How can a small helical protein cover a surface where greasy side chains lie among polar and positively charged ones? That is the problem posed by this site on a bacterial AtuA-like ferredoxin-fold domain-containing protein, built mostly from strands and loops. The structures and binding outcomes described here all come from computational prediction, and none is measured.

Target sequence: MSPSHTSDVTMSVPLHRLAHGRTGDKGNRSNISVIAWHPALWDLLVEQVTEARVAEQFALRHPSAVKRHLLPQLQAMNFVLDEVLDGGVNDALNLDSHGKALSFLLLDMQVEVPPHLQTHLVGPER

Starting 64-residue minibinder: MTKEEAKKMMAYFKELIEKNKEEYGDDYDDIKDGISDLLEAIMRDDEEAAEILLERAKKFLKNQ

Computed backbone of the complex, before any changes:
């Protein structure tokens, strides 16, 4: 049995369909900035892209802390992740790859999008 | 948008981040640099998204 139409139901989509994201690195800390594609998506992002959900998404990287900071006037947020680069000098050899992978990992997080917001999604859709 | 409009918009967003400095505490520099770098990348690489940012900024520039 094929799935029904998704236009009348909530969709699970990756975060990159709702927001831009980019990793920044300074010393031992990584941060990921996220800005909504459309202002209408902001409340959904605040409700679903939480510290707890992000901690689960990064569980295999073993961050010692995940902290979310909101900037509602810009519809943007930033996650500060401590010790997510797996500490130690030996792991620094993969730092560039791990740094870029952090934003890609966050942006693969699934977000439940109700039908009336689905028209604001970006990227491949069919 | 013009180069001067882009500079004003970036300055305003950086000022907005600075207004929250006490809330961010030790994370302030990371947040400021991270969000600024994201905005600059969008403005450089994605003109459609940059126009959306300009529309957001117009509201804040008018309310100064």
């Amino acid at each position: 049995m094929s799935p029904s139409h998704t236009s009348d139901v909530t969709m699970s989509v990756p975060l990159h369909r709702l927001a831009h994201g980019r990793t920044g690195d300074k010393g031992n800390r990584s941060n990921i900035s996220v800005i909504a594609w459309h202002p209408a998506l902001w409340d959904l992002l605040v409700e679903q892209v939480t510290e707890a959900r992000v901690a689960e998404q990064f569980a295999l990287r073993h961050p010692s802390a995940v902290k979310r900071h909101l900037l509602p006037q810009l519809q943007a947020m930033n996650f500060v992740l401590d010790e997510v680069l797996d500490g130690g000098v030996n792991d620094a050899l993969n730092l560039d790859s791990h740094g870029k992978a952090l934003s890609f990992l966050l942006l693969d997080m699934q977000v439940e999008v109700p039908p009336h917001l689905q028209t604001h999604l970006v990227g491949p859709e069919r | 948008m013009t180069k001067e409009e882009a500079k004003k918009m970036m300055a305003y967003f950086k000022e907005l981040i600075e207004k929250n400095k006490e809330e961010y505490g030790d994370d302030y520099d990371d947040i400021k640099d991270g969000i600024s770098d994201l905005l600059e990348a969008i403005m450089r690489d994605d003109e459609e998204a940059a126009e959306i940012l300009l529309e957001r900024a117009k509201k804040f520039l008018k309310n100064q």

The binder's second helix lies against the target's strands, with its aspartates pairing with target Lys26 and Arg29. The first helix meets the target between His69 and Leu74, and the third reaches target His20, Trp37 and the loop around Gln73. Each design is built from, and compared with, the best one so far, called the reference, which at first is the starting binder.

Changing alanine 49 to leucine, in the binder's third helix, renders it no more or less sticky toward the target in the prediction. Ala49 touches target His20 and Trp37, whereas leucine touches only Trp37. The extra bulk brings no evident benefit, and alanine stays.

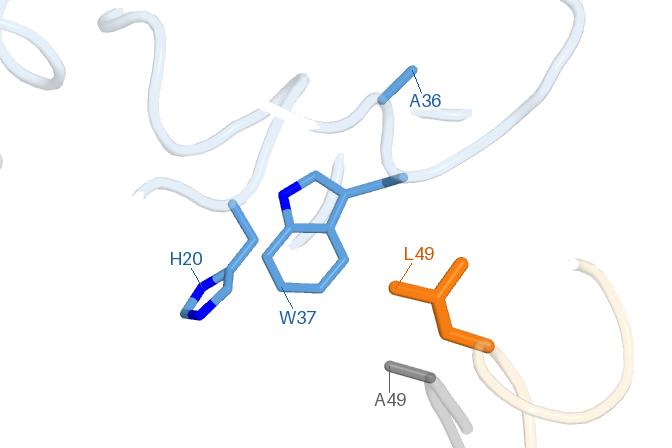
Binder alanine 49 to leucine, with the old side chain gray, the new one orange, and target His20, Ala36 and Trp37 blue. Dashes in these pictures mark polar contacts in a single prediction; the text counts only contacts that most of the models share.

Changing tyrosine 24 to isoleucine, in the first helix, leaves the modelled stability of the complex about the same. Both side chains rest against target His69, but isoleucine cannot make the hydrogen bond to the backbone of target Leu70. New contacts from the same helix to target Leu71 and Leu74 may compensate. The reference keeps tyrosine.

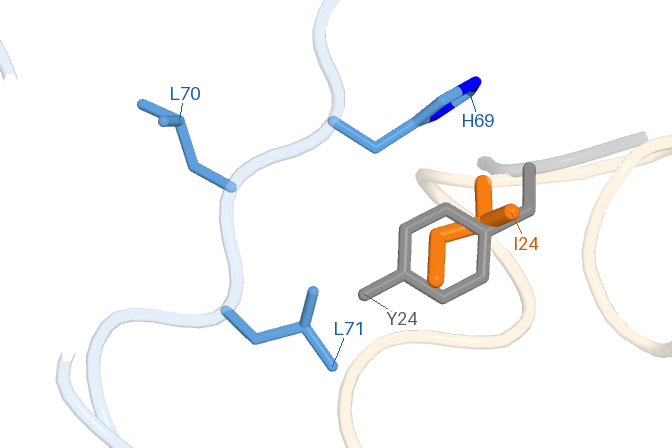
Binder tyrosine 24 to isoleucine, beside target His69, Leu70 and Leu71.

With aspartate 30 changed to glutamate in the second helix, the binder is expected to bind about as well as before. Either acid forms a salt bridge with target Arg29, so the added methylene alters little. The change is not kept.

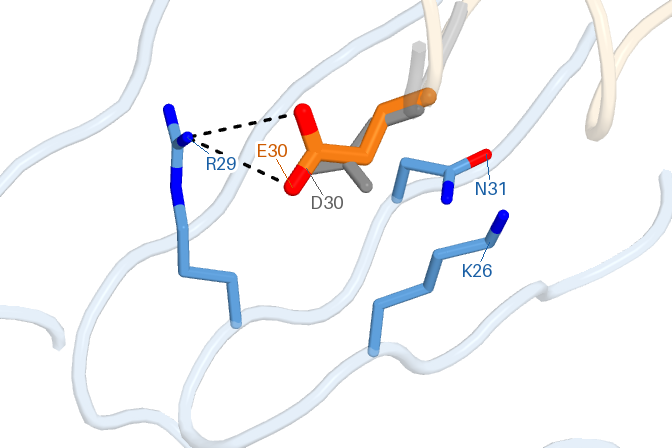
Binder aspartate 30 to glutamate, with target Lys26, Arg29 and Asn31.

Consider leucine 16 to valine, in the first helix. Relative to the reference, predicted affinity is neither raised nor lowered. Leucine touches target Gln73 and valine adds target Leu74, while binder Phe60 loses its contact with target Gln73. The exchange appears even, and the reference stands.

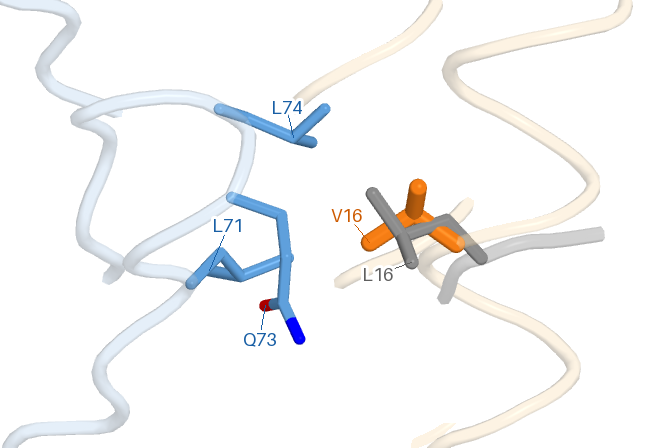
Binder leucine 16 to valine, near target Leu71, Gln73 and Leu74.

The next design changes aspartate 33 to glutamate in the second helix, and the computed verdict is an equivalent binder. The salt bridge to target Lys26 persists, and the longer side chain also leans against that lysine. Charge may matter more than reach here, and aspartate stays.

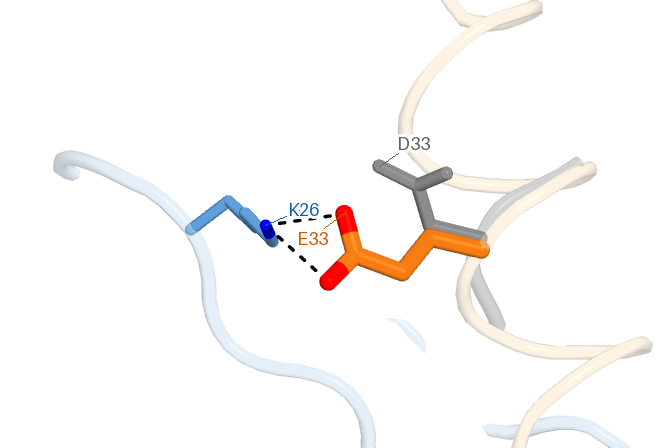
Binder aspartate 33 to glutamate, next to target Lys26.

Changing aspartate 30 to isoleucine makes the binder stickier toward the target in the model. The salt bridge with target Arg29 gives way to packing against target Lys26, Arg29 and Asn31. Lysine and arginine carry their charges on long hydrocarbon stems, and covering these may be worth more than an ion pair that competes with water. This design becomes the reference.

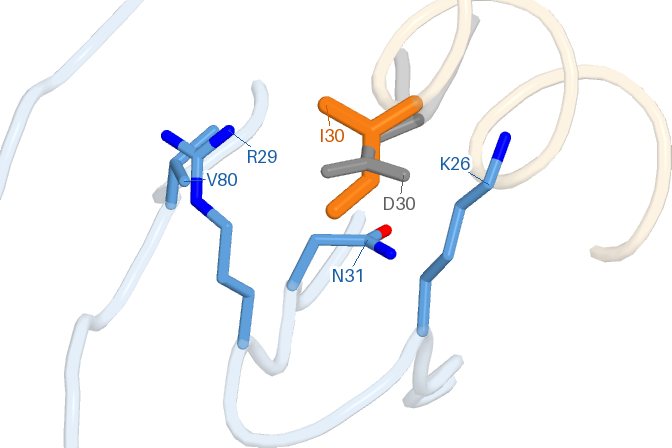
Binder aspartate 30 to isoleucine, among target Lys26, Arg29, Asn31 and Val80.

Changing glycine 34 to glutamine, in the second helix, greatly destabilizes the predicted complex. Glutamine reaches target Asn31, but the backbone hydrogen bonds from binder positions 34 and 35 to target Ser33 both disappear. Having no side chain, glycine probably lets the helix approach the strand closely enough to make them. It is retained.

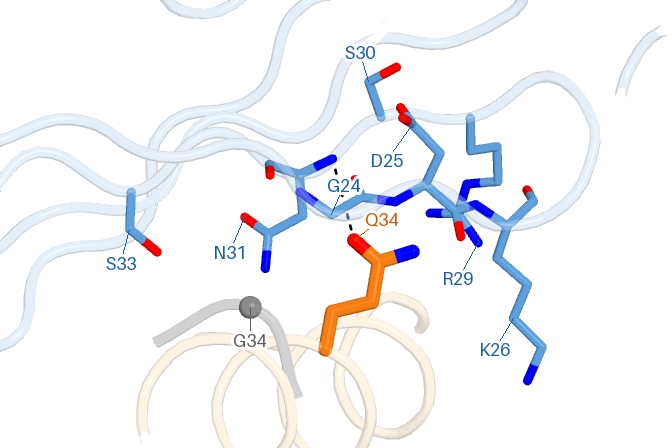
Binder glycine 34 to glutamine, with target residues including Lys26, Asn31 and Ser33.

With leucine 16 changed to isoleucine, the binder is predicted to bind far better. Leucine in the current reference touches target Gln73 and Leu74, and isoleucine keeps both while adding target Leu71. Binder Asp46 and Leu53 also gain contacts with target His20 and Gln75, respectively. Since valine made no difference in the earlier background, branching near the backbone may help only with enough length. The new reference carries Ile16 and Ile30.

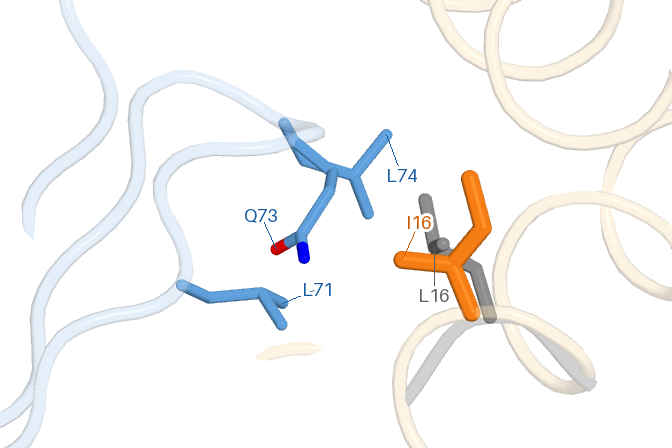
Binder leucine 16 to isoleucine, beside target Leu71, Gln73 and Leu74.

Consider isoleucine 35 to methionine, in the second helix. Computed affinity falls far below that of the reference. The backbone hydrogen bond to target Ser33 and the contact with target Leu71 survive, but the side chain trades target Asn78 for Ser33 and Ala76. A flexible, unbranched chain may fit this space less well, and isoleucine stays.

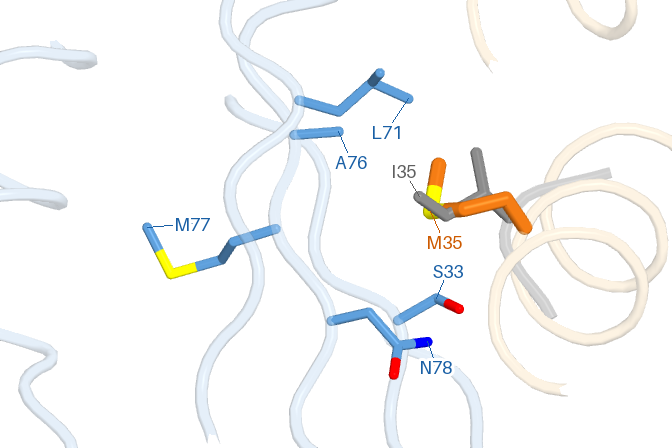
Binder isoleucine 35 to methionine, among target Ser33, Leu71, Ala76 and Asn78.

For aspartate 37 to alanine, also in the second helix, the predicted verdict is a severely impaired binder. Both residues only graze target Arg22, so direct contacts do not explain the result. Losing a negative charge near that arginine could matter, as could binder Leu39 and Ile42 losing touch with target Ile35. The change is dropped.

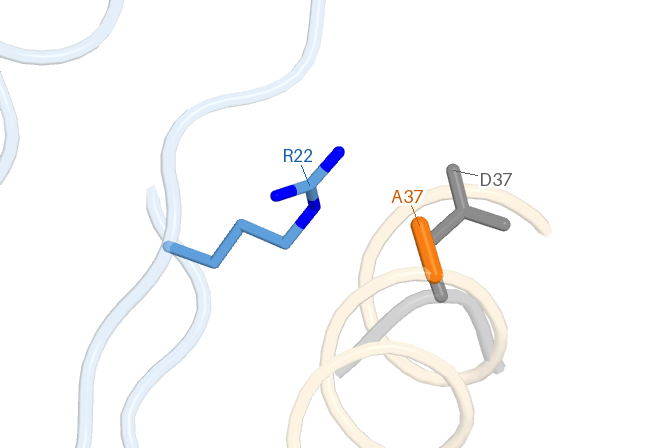
Binder aspartate 37 to alanine, near target Arg22.

Changing phenylalanine 60 to tryptophan, in the third helix, leaves the modelled binder less sticky toward the target. Either ring lies against target Gln73, but binder Arg56 loses its hydrogen bond to the backbone of target Pro72, and binder Asp46 and Leu53 lose contacts too. The larger ring may nudge the helix out of place. Phenylalanine stays.

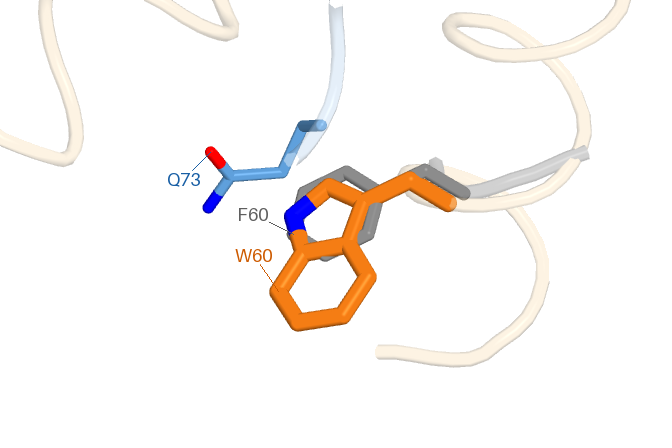
Binder phenylalanine 60 to tryptophan, beside target Gln73.

Changing aspartate 27 to tyrosine, in the second helix, leaves the complex about as stable in the prediction. Aspartate makes a salt bridge to target Arg29 and a hydrogen bond to target His69, whereas tyrosine spreads over target Arg29, Lys67, His69 and Val80. Broader packing seems to offset the lost polar bonds, and the reference is unchanged.

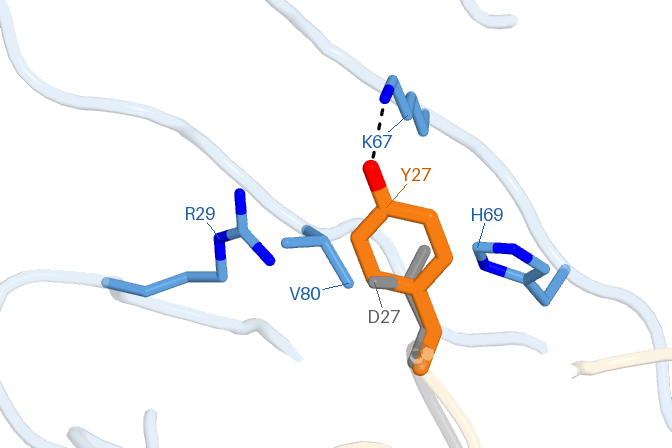
Binder aspartate 27 to tyrosine, with target Arg29, Lys67, His69 and Val80.

With isoleucine 30 changed to glutamate, the binder is expected to bind far worse. A salt bridge to target Arg29 returns, but packing against target Lys26 and Asn31 goes, as does the hydrogen bond from binder Tyr24 to the target. This agrees with the earlier designs, in which glutamate only matches aspartate. Isoleucine is kept.

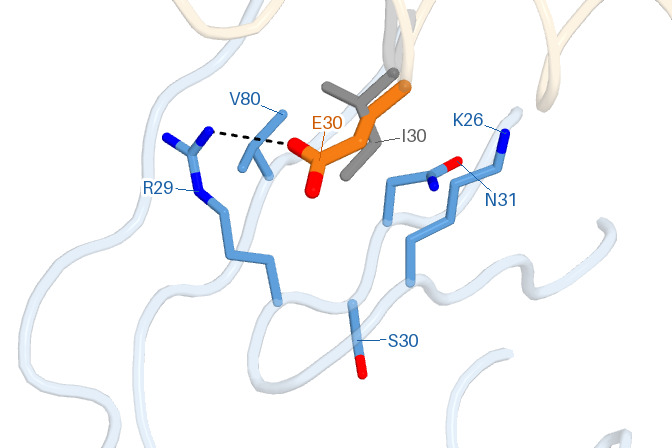
Binder isoleucine 30 to glutamate, near target Lys26, Arg29, Asn31 and Val80.

Consider isoleucine 30 to glutamine. Relative to the reference, predicted affinity is sharply lowered. Glutamine touches target Asn31 and Val80 but leaves target Lys26. Because a neutral amide also falls short, isoleucine's advantage probably lies in its nonpolar shape, beyond simply removing a charge. The reference stands.

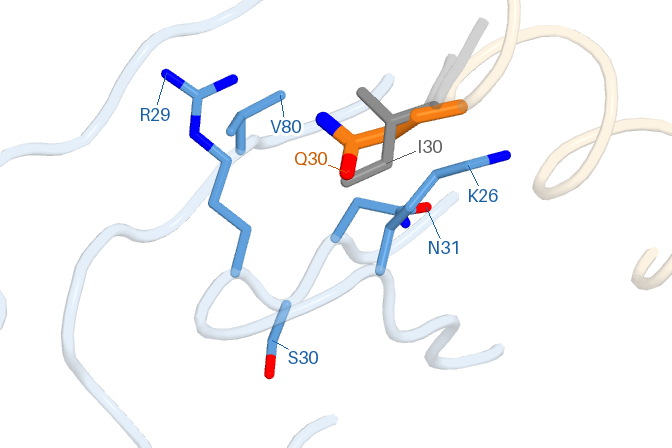
Binder isoleucine 30 to glutamine, among target Lys26, Arg29, Asn31 and Val80.

For phenylalanine 60 to tyrosine, the computed verdict is a much poorer binder. The ring still meets target Gln73, while binder Ile35, Asp46 and Leu53 lose contacts with target Asn78, His20 and Gln75, respectively. The local contact does not reveal why one hydroxyl costs so much. The change is set aside.

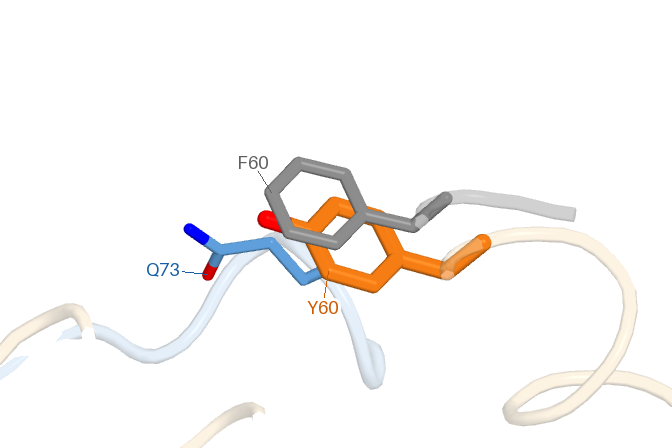
Binder phenylalanine 60 to tyrosine, next to target Gln73.

Changing isoleucine 35 to leucine renders the binder less sticky in the prediction. Its backbone still bonds to target Ser33, but the side chain no longer meets target Leu71 or Asn78. Leucine has the same size as isoleucine, so this result and the methionine one suggest that shape matters here. Isoleucine remains.

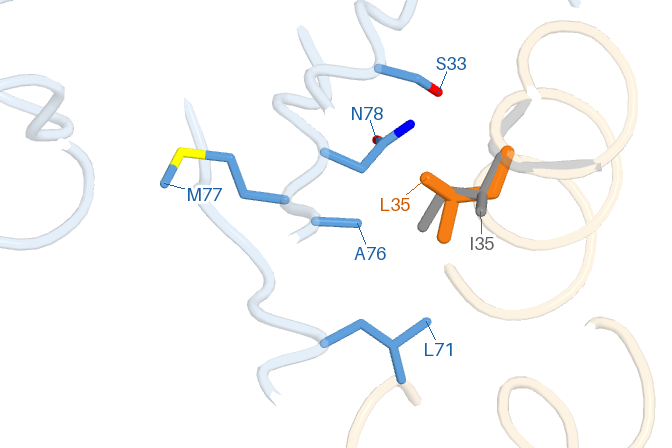
Binder isoleucine 35 to leucine, with target Ser33, Leu71, Ala76 and Asn78.

Changing isoleucine 31 to asparagine, in the second helix, strongly destabilizes the modelled complex. Isoleucine sits against target His69 and Asn78, but the variant cannot be placed reliably on the target, so its contacts are unknown. A polar amide is plausibly a poor substitute for hydrocarbon within the interface. The change is not kept.

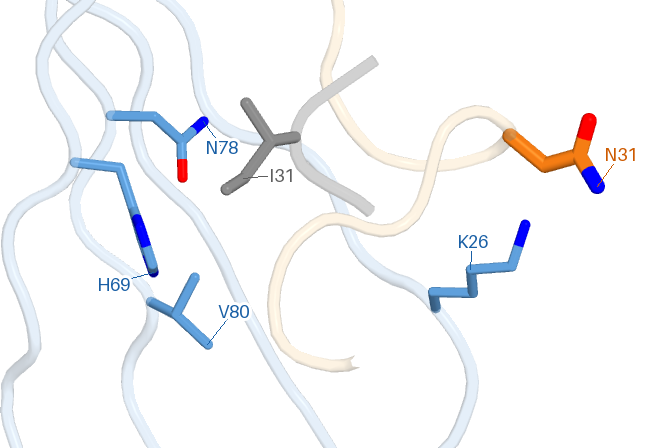
Binder isoleucine 31 to asparagine, laid onto the reference pose beside target Lys26, His69, Asn78 and Val80.

With tyrosine 24 changed to leucine, the binder is predicted to bind worse. Contact with target His69 remains, but the hydrogen bond to target Leu70 goes, and binder Ile35 parts from target Leu71 and Asn78. Isoleucine lost the same bond without penalty in the starting background, so the disturbed packing may be the greater cost. Tyrosine stays.

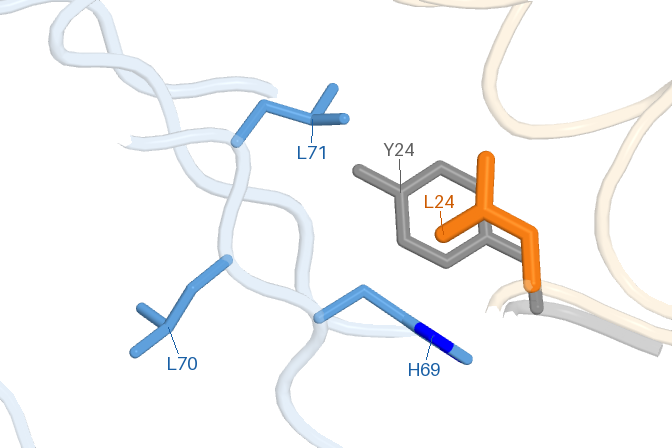
Binder tyrosine 24 to leucine, near target His69, Leu70 and Leu71.

The best design overall carries two changes, aspartate 30 to isoleucine and leucine 16 to isoleucine. It is predicted to bind far better than the starting binder, and its interface is modelled with confidence.

Final sequence: MTKEEAKKMMAYFKEIIEKNKEEYGDDYDIIKDGISDLLEAIMRDDEEAAEILLERAKKFLKNQ

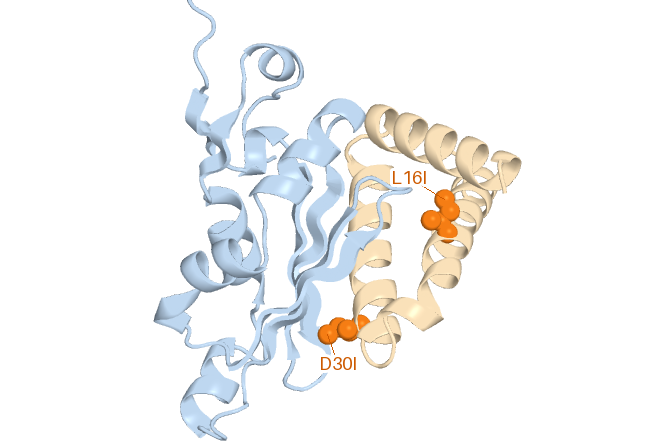
The whole final complex, with the target pale blue, the binder pale orange, and the side chains that differ from the start as orange spheres.

The predictions favor a binder whose second helix lies close against the target's strands, with glycine at position 34 leaving room for backbone hydrogen bonds to target Ser33. Around it they favor isoleucine: at binder position 30 against target Lys26 and Asn31, at 31 against target His69 and Asn78, and at 35 against target Leu71 and Asn78. Another isoleucine, at binder position 16, covers target Leu71, Gln73 and Leu74. Binder Leu38 also packs broadly across the strands, though no design tests it.

Elsewhere on the binder, the predictions favor keeping Tyr24, Asp37 and Phe60, while tolerating tyrosine at 27, glutamate at 33 and leucine at 49. They argue against bulk at 34, polar side chains at 30 and 31, leucine or methionine at 35, and larger or hydroxylated rings at 60. Even beside this target's positive charges, a well-shaped nonpolar side chain can be predicted to serve better than a salt bridge.